# An antibody Fv against a DUF4224 protein

The target is a DUF4224 domain-containing protein from Alteromonadaceae, or possibly one domain of it. Its site combines a helical surface, where hydrophobic and charged side chains mix, with a serine-rich loop.

Target sequence: MFISRDELQELTGYKKKSLQVQQLQDFGIPFEVNRLGAPIVLRSSVEDALSISKSPKRRTHSINLKSLHEAKAR

Starting Fv: VH: EVQLVQSGAEVKKPGESLKISCKGSGYTSTDFYMGWVRQMPGKGLEWMGMILLLLLTTYYSEKFKVQVTISADKSISTAYLQWSSLKASDTAMYYCARFESPEGGYIEYWGQGTLVTVSS VL: DIVMTQTPLSLSVTPGQPASISCRSSQSLLNSDGDNLLHWYLQKPGQSPQLLIYEASNRASGVPDRFSGSGSGTDFTLKISRVEAEDVGVYYCMQTLQNTVTFGQGTKVEIK

Predicted complex (target, then binder):
């Protein structure tokens, strides 16, 4: 099963395909790109990446998400 | 700041259904796990399960897997814990918890608790 | 399921003296990145639990430096260098490996 367009936008914080791809790369989440340039992401890949058993210490996305969260709230 | 506010105390009879809630505030992201913890009177903490709000994927402890249903409405940042038929042994304090996400791995925020009393 | 065993289950400490709590797991809590997914919580009387230590040894924000965590794999220790009256409560270790959570039984710490 793939995640939906809405789920992908919630996960990445972007509607633009190219920014979604870049954000998935930054999160280290595996994806494929279809002929329209849209990232196609397995539900299990997202579940694995967001697992409480992963250590995000090599990623700074918690800081990035806080900043993004504040920007969106404006 | 992040806050978790739980629904109020409940007094129920065996066999009745119940759905309690935990509403989060101070954030809008959905890539967080919300979990439920039981504490029977005078006893320790017991993990019940959690839900990833983004995907609504649920993870249950084996003990509670068939006893409760965990769900959420991510549009209002609310998680639910539900029984179809309460037993006297369900009498306990129930805490909701939010994991430190997206970093995962530990609970940083706790609700105030919901006391559920089930007696004849 | 991963079994978490705390010792002792009860501890009575003279104020200003050290305290030590052990937590052992039935299997290694190292994840694939080499991090120990073992965390410590304190539940003060009448309160919700609060985080003290995450990933074995990291103090949570606002936690006094008299609290320290150590250990790896299956054996973990929480130490309080000088117990204060506000440290009374029940201490729990918690593991988060395999998208599952297990608490230890708890260690009740009292002032004598």
């Amino acid at each position: 099963m793939f995640i939906s367009r809405d789920e992908l936008q919630e996960l990445t914080g972007y509607k633009k395909k190219s920014l979604q791809v870049q954000q998935l790369q930054d999160f280290g989440i595996p994806f494929e790109v279809n002929r329209l340039g849209a990232p196609i992401v397995l539900r299990s890949s997202v579940e694995d990446a967001l697992s409480i058993s992963k250590s995000p210490k090599r990623r700074t996305h918690s800081i990035n998400l806080k900043s993004l969260h504040e920007a969106k709230a404006r | 700041e992040v806050q978790l506010v739980q629904s109020g105390a409940e007094v129920k009879k065996p066999g009745e259904s119940l759905k309690i809630s935990c509403k989060g505030s101070g954030y809008t992201s959905t890539d967080f796990y919300m979990g439920w913890v039981r504490q029977m009177p005078g006893k320790g903490l017991e993990w019940m399960g959690m839900i990833l709000l983004l995907l609504l994927t649920t993870y249950y402890s084996e003990k509670f897997k068939v006893q409760v249903t965990i769900s959420a409405d991510k549009s209002i940042s609310t998680a639910y814990l539900q029984w179809s038929s309460l037993k006297a042994s369900d009498t306990a304090m129930y805490y909701c918890a939010r994991f430190e996400s997206p970093e995962g791995g530990y609970i940083e925020y706790w609700g105030q608790g919901t006391l559920v009393t089930v007696s004849s | 399921d991963i079994v978490m065993t705390q010792t002792p289950l009860s501890l009575s400490v003279t104020p200003g003296q050290p305290a030590s709590i052990s937590c052992r797991s039935s299997q290694s809590l190292l994840n694939s990145d080499g991090d120990n997914l073992l965390h410590w919580y304190l539940q003060k009387p009448g309160q919700s639990p609060q985080l003290l230590i995450y990933e074995a040894s990291n103090r949570a924000s606002g936690v006094p430096d008299r609290f320290s965590g150590s250990g790896s794999g299956t054996d973990f220790t929480l130490k309080i260098s000088r117990v204060e009256a506000e440290d009374v409560g029940v201490y729990y270790c918690m593991q988060t490996l395999q998208n599952t959570v297990t608490f230890g039984q708890g260690t009740k710490v009292e002032i004598k």

All structures and binding effects here are computed, and none is measured. Numbering runs sequentially along each chain. Binder residues are marked VH or VL, and unmarked residues belong to the target. Each variant is made from the template, the best design so far, and compared with it.

## The CDR3 loops and the CDR-H1 tyrosine

The first variant is VH P102→L + VL N99→L. The CDR-H3 proline rests against target L65, while the CDR-L3 asparagine hydrogen-bonds to S51, the backbone of I52 and, through its own backbone, S53. The pair makes for a worse predicted binder and is dropped. No reliable pose emerges. Leucine cannot make side-chain hydrogen bonds, which may contribute.

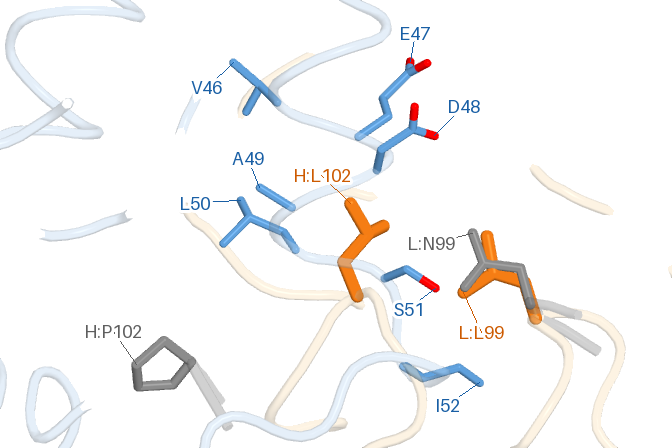
VH P102→L + VL N99→L on the template's pose near target V46 to I52, with old side chains gray, new ones orange and target residues blue. The close-ups each come from a single predicted structure, whose polar contacts are dashed; the text goes by what most predictions agree on, which may be fewer bonds.

In VH Y33→I + VH L52→R + VH P102→F, the original tyrosine touches target L50 and I52, the leucine L50 and the proline L65. The binder's modelled grip is greatly loosened, and the template stays. Its placement is uncertain, but losing a ring and adding a charge plausibly suits this hydrophobic patch poorly.

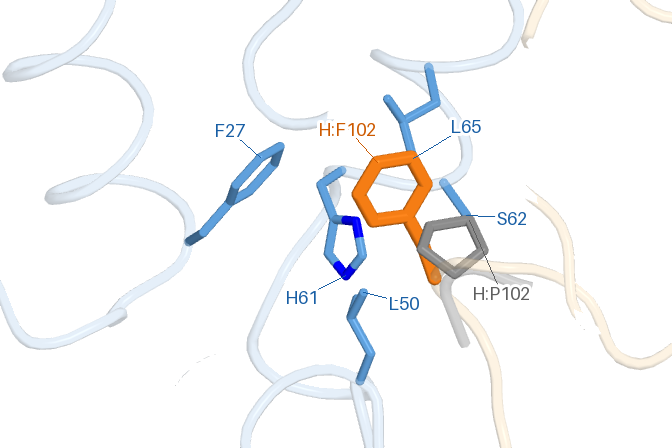
VH P102→F on the template's pose, with target F27, L50 and L65.

Next comes VH Y33→L + VH L55→N. The tyrosine covers target L50 and I52, and the CDR-H2 leucine nestles among I3, E7, R43, V46 and E47. The predicted outcome is a steep decline, so neither is kept. No dependable complex is available, though both replacements offer less nonpolar surface.

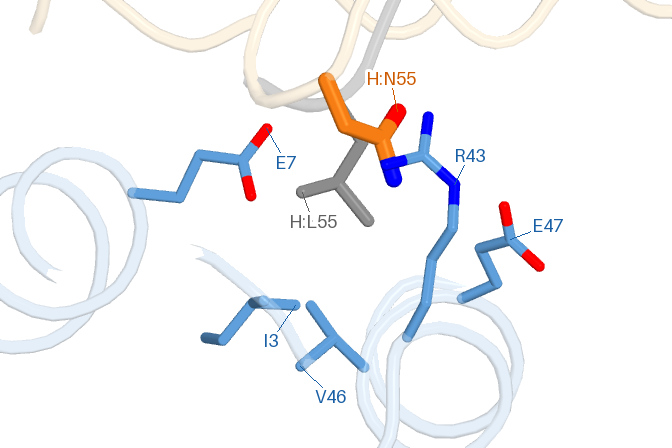
VH L55→N on the template's pose, among target I3, E7, R43, V46 and E47.

## Target I52 and the CDR-H2 leucines

VH T28→N + VH G104→D + VL T96→N replaces a threonine without lasting contacts, a glycine grazing target I52, and a threonine that lies against I52 and bonds through its backbone to S53. Compared with the template, this variant shows a large loss of predicted affinity and is discarded. Its pose is unresolved; more polar neighbours may suit I52 badly.

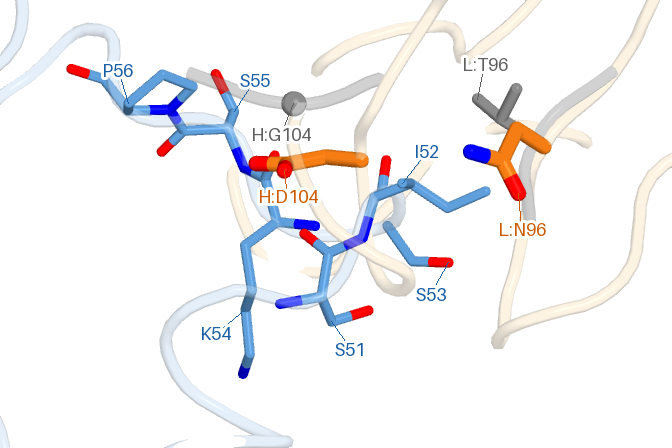
VH G104→D + VL T96→N on the template's pose, along target S51 to P56.

VH T28→S + VH L54→T + VL T96→N changes the same threonines, plus a leucine lying across target E7, E10 and L11. This makes for a much worse predicted binder, with no trustworthy pose, and the template stands. The recurring VL T96→N is a suspect, but shortening the leucine could also cost packing.

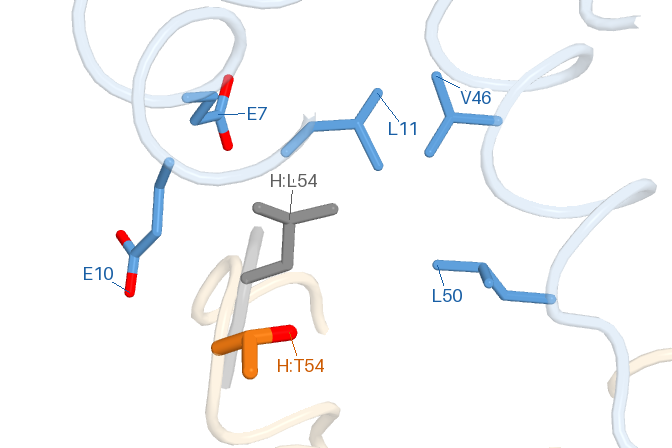
VH L54→T with target E7, E10 and L11.

The binder is next altered by VH Y33→E + VH L55→M + VL L97→V. These positions meet, respectively, target L50 and I52, the patch around V46, and the edge of S53. Its computed grip is sharply loosened, and the set is dropped. No clear pose shows why, although a carboxylate is probably a poor cover for hydrophobic side chains.

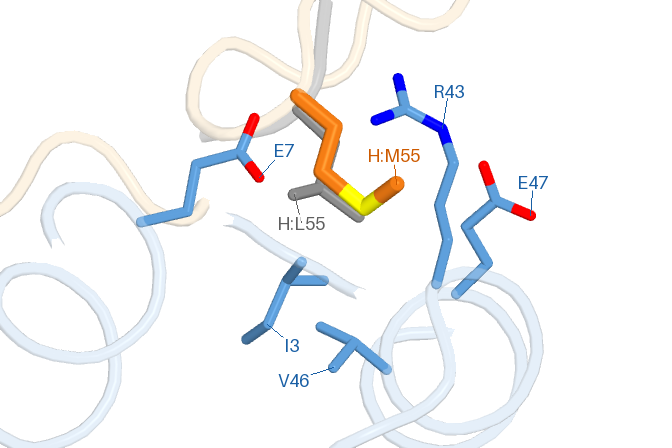
VH L55→M on the template's pose, among target I3, E7, R43, V46 and E47.

## The CDR1 loops and their neighbours

VH S101→T + VL L30→V changes residues with no stable hold on the target. The predicted outcome is an improvement, and this becomes the template. Neither new residue makes a lasting contact. Elsewhere, VL D33 settles against S55, VL D35 loses its packing on S55 and its salt bridge to K57, and VH P102 leaves L65. These contacts do not explain the gain, which may come from altered loop shapes.

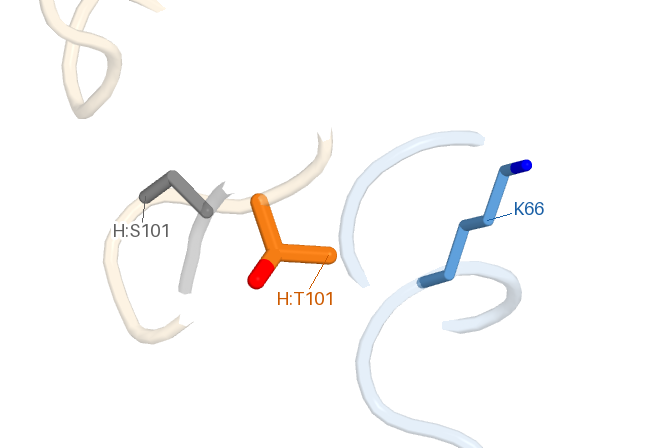
VH S101→T with target K66.

In VL D35→W + VL N99→V, the outgoing aspartate hydrogen-bonds to target S55 and the asparagine to the S51 to S53 stretch. Relative to the template, predicted affinity falls heavily, and neither is retained. The tryptophan leans on P56 and the valine only brushes I52, while VL D33 and VL Q98 also lose hydrogen bonds to this loop. Nonpolar contact seems a poor substitute for that polar network.

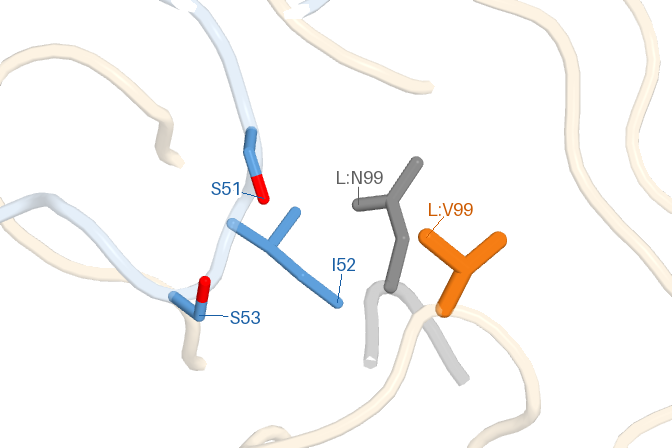
VL N99→V with target S51, I52 and S53.

VH S29→Y + VH Y33→E replaces a serine with no regular partner and the tyrosine over target L50 and I52. It makes for a far worse predicted binder, without a settled pose, and is set aside. Every variant lacking VH Y33 has fared badly, suggesting that the ring matters, although none changes it alone.

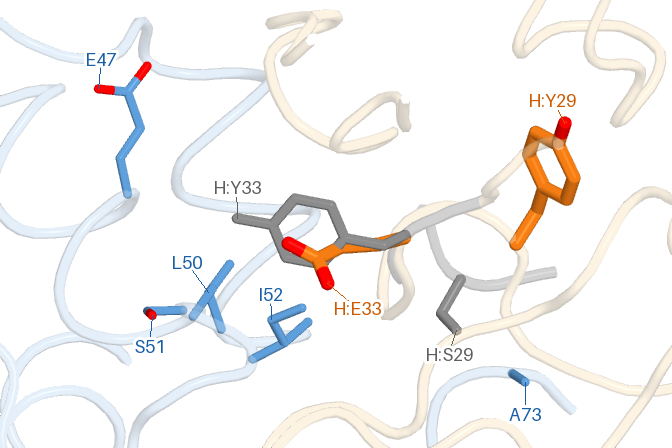
VH S29→Y + VH Y33→E on the template's pose, with target L50, I52 and A73.

## The backbone of the target loop

In VH M34→I + VH F99→Y + VH E103→G, the methionine has no persistent contact, the phenylalanine presses on target I52 and the glutamate skims P56. The modelled grip is tightened, and all three enter the template. VH Y99 keeps the I52 contact and VH I34 stays uninvolved. VH G103 and VH G104 now form backbone-to-backbone hydrogen bonds with K54, though VH Y33 loses its packing on L50. Glycine's flexibility may let the two backbones approach.

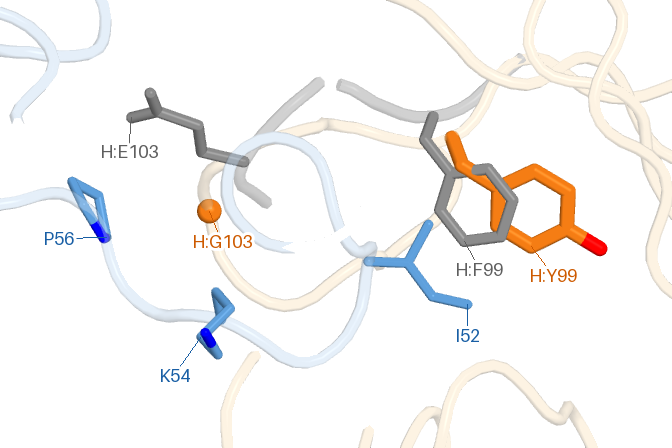
VH F99→Y + VH E103→G with target I52, K54 and P56, the earlier binder laid onto the variant's pose.

VH S29→N + VH G104→E + VL N99→L alters the unengaged serine, a glycine bonded to target K54 and the asparagine bonded along S51 to S53. The computed outcome is a severe decline, leaving the template unchanged. The pose is uncertain, but glutamate could hinder the backbone pairing, and leucine removes a polar partner.

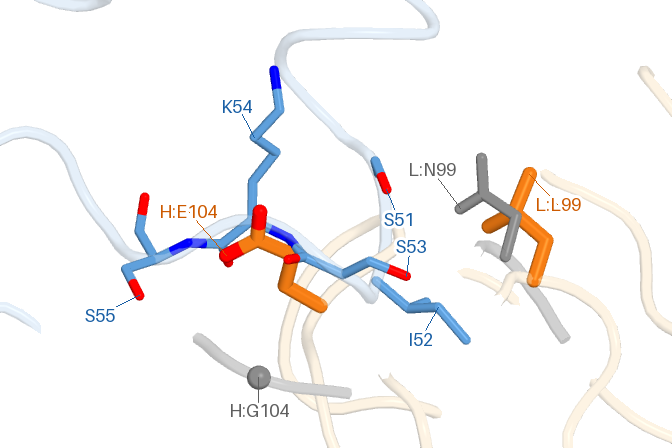
VH G104→E + VL N99→L on the template's pose, along target S51 to S55.

In VH L54→H + VH Y106→D + VL N31→Y, the leucine contacts target E7, E10 and L11, the tyrosine has no steady partner, and the asparagine hydrogen-bonds to S55 and the S53 backbone. Compared with the template, the variant shows a large loss of expected affinity and is dropped. It cannot be placed reliably. A bulky ring at VL 31 may crowd the loop, and histidine may pack less well than leucine.

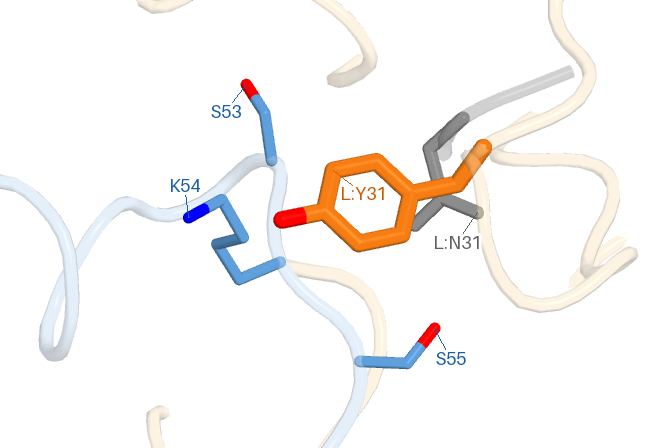
VL N31→Y on the template's pose, with target S53, K54 and S55.

## The helical surface and adjoining loop

VH F32→S + VH T57→N replaces a phenylalanine against target H69 and a threonine that hydrogen-bonds to R43 and E47. This makes for a worse predicted binder and is not kept. The serine has no lasting contact, the asparagine touches E47 without those hydrogen bonds, and VH G103 releases K54. Losing either the ring or the threonine hydroxyl could be responsible.

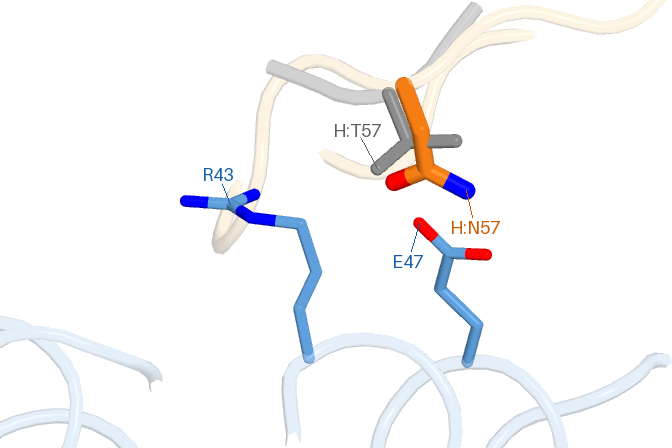
VH T57→N with target R43 and E47.

VH F32→Q + VL N99→S again changes the ring on target H69, together with the asparagine along S51 to S53. The predicted grip stays about as it was, and the template is retained. Neither new residue holds the target steadily, and the pose shifts. VH Y99, VH G103 and VL Q98 lose contacts, while VH Y33 bonds to the L50 backbone, VL D33 bonds to S55 and VL E55 meets P56. These gains may compensate, so neither original residue appears indispensable.

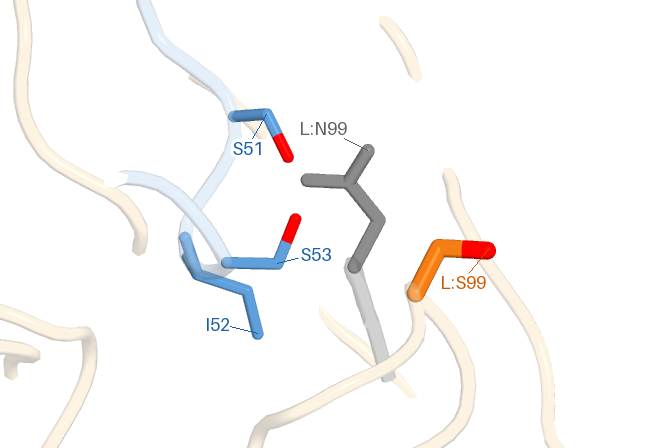
VL N99→S with target S51, I52 and S53.

In VH P102→L + VH I107→F, the proline only grazes target A49, L50, K54 and P56, and the isoleucine has no stable contact. The predicted outcome is an improvement, giving a new template. In a shifted pose, VH L102 lies against F27 and L50, while VH F107 remains unengaged. VH T101 moves from I52 to L50, VH Y106 reaches P56 and VH Y33 bonds to the L50 backbone; VH D31 leaves L50 and VH G103 leaves K54. Added hydrophobic burial is a plausible cause. The first variant also carried VH P102→L, so its decline may reflect VL N99→L or the different template.

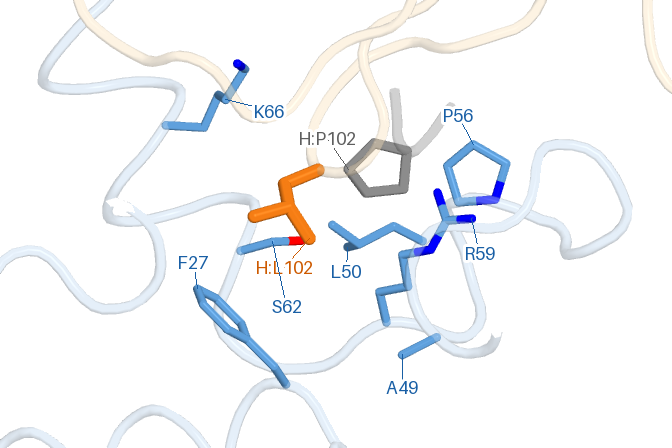
VH P102→L with target F27, A49, L50 and P56.

VH E100→D + VL N99→L changes a glutamate near the like-charged target E70 and the asparagine bonded to S51 and S53. Against the template, the variant shows a large predicted loss of affinity and is rejected. There is no credible pose to inspect, but every variant with leucine or valine at VL 99 has declined, suggesting that hydrophobic side chains fit poorly there.

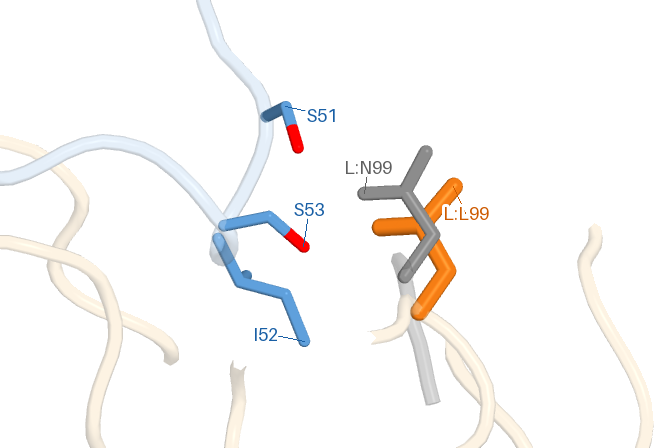
VL N99→L on the template's pose, with target S51, I52 and S53.

VH L54→N + VH T57→Q replaces the leucine against target E10 and L11 and the threonine bonded to R43 and E47. It makes for a much worse predicted binder, and the template stays. The pose is undetermined. Asparagine probably covers L11 poorly, and glutamine may be too long to replace the hydroxyl.

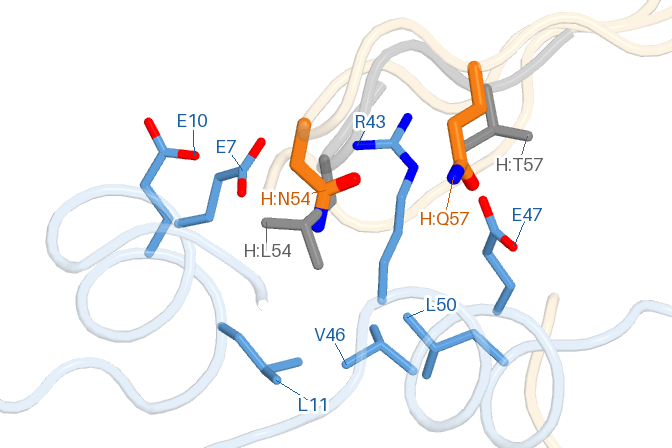
VH L54→N + VH T57→Q on the template's pose, with target E10, L11, R43 and E47.

In VH D31→L + VH T57→S + VL Q98→K, the aspartate forms a salt bridge with target K66, the threonine bonds to R43 and E47, and the glutamine's backbone bonds to S53. The modelled grip is tightened, and all three are carried forward. VH L31 trades the salt bridge for packing against L11 and H69, VH S57 preserves the threonine's contacts, and VL K98 merely brushes S53. VH L52 and VH L102 both lose contact with L50. The new hydrophobic packing may outweigh these losses, though no mutation is tested alone.

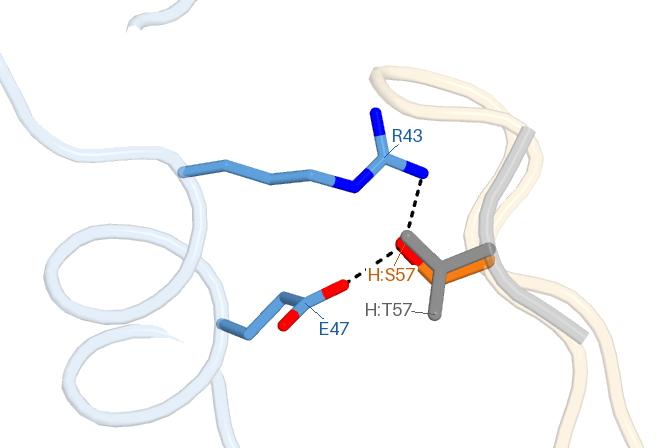
VH T57→S with target R43 and E47.

## The whole interface

This last template is the best design overall, and it is predicted to bind far better than the start, in a confidently modelled pose.

Final Fv: VH: EVQLVQSGAEVKKPGESLKISCKGSGYTSTLFYIGWVRQMPGKGLEWMGMILLLLLSTYYSEKFKVQVTISADKSISTAYLQWSSLKASDTAMYYCARYETLGGGYFEYWGQGTLVTVSS VL: DIVMTQTPLSLSVTPGQPASISCRSSQSLVNSDGDNLLHWYLQKPGQSPQLLIYEASNRASGVPDRFSGSGSGTDFTLKISRVEAEDVGVYYCMQTLKNTVTFGQGTKVEIK

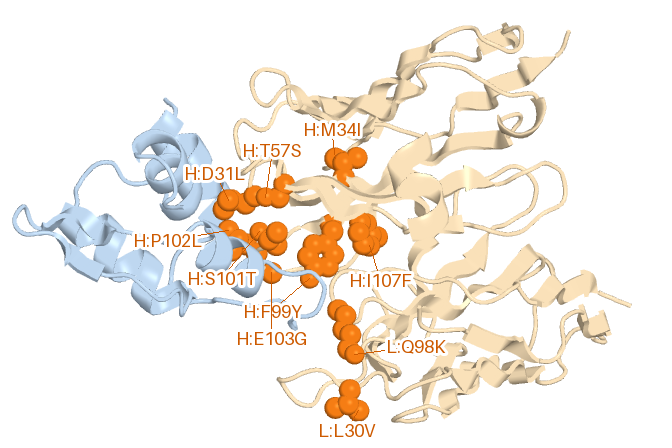
The final complex, with the target pale blue, the binder pale orange and side chains that differ from the start as orange spheres.

Because mutations always come in groups, preferences at single positions are inferences. Around target L50 and I52, the predictions favor aromatic rings at VH 33 and VH 99, supported by VH M50, VH T101 and VL T96. On the helices, they favor leucines at VH 31, VH 54, VH 55 and VH 102, with a short hydroxyl side chain at VH 57 for R43 and E47. VH T30 and VH K74 supply polar partners for E10.

Along the serine-rich loop, they favor hydrogen-bonding residues at VL 31, VL 33, VL 35 and VL 55, a small polar residue at VL 99, and glycines at VH 103 and VH 104. They argue against removing the VH 33 ring, making VH 54 or VH 55 more polar, and placing an amide at VH 57 or VL 96. Also disfavored are an acid at VH 104, bulky rings at VL 31 or VL 35, and a hydrophobic side chain at VL 99.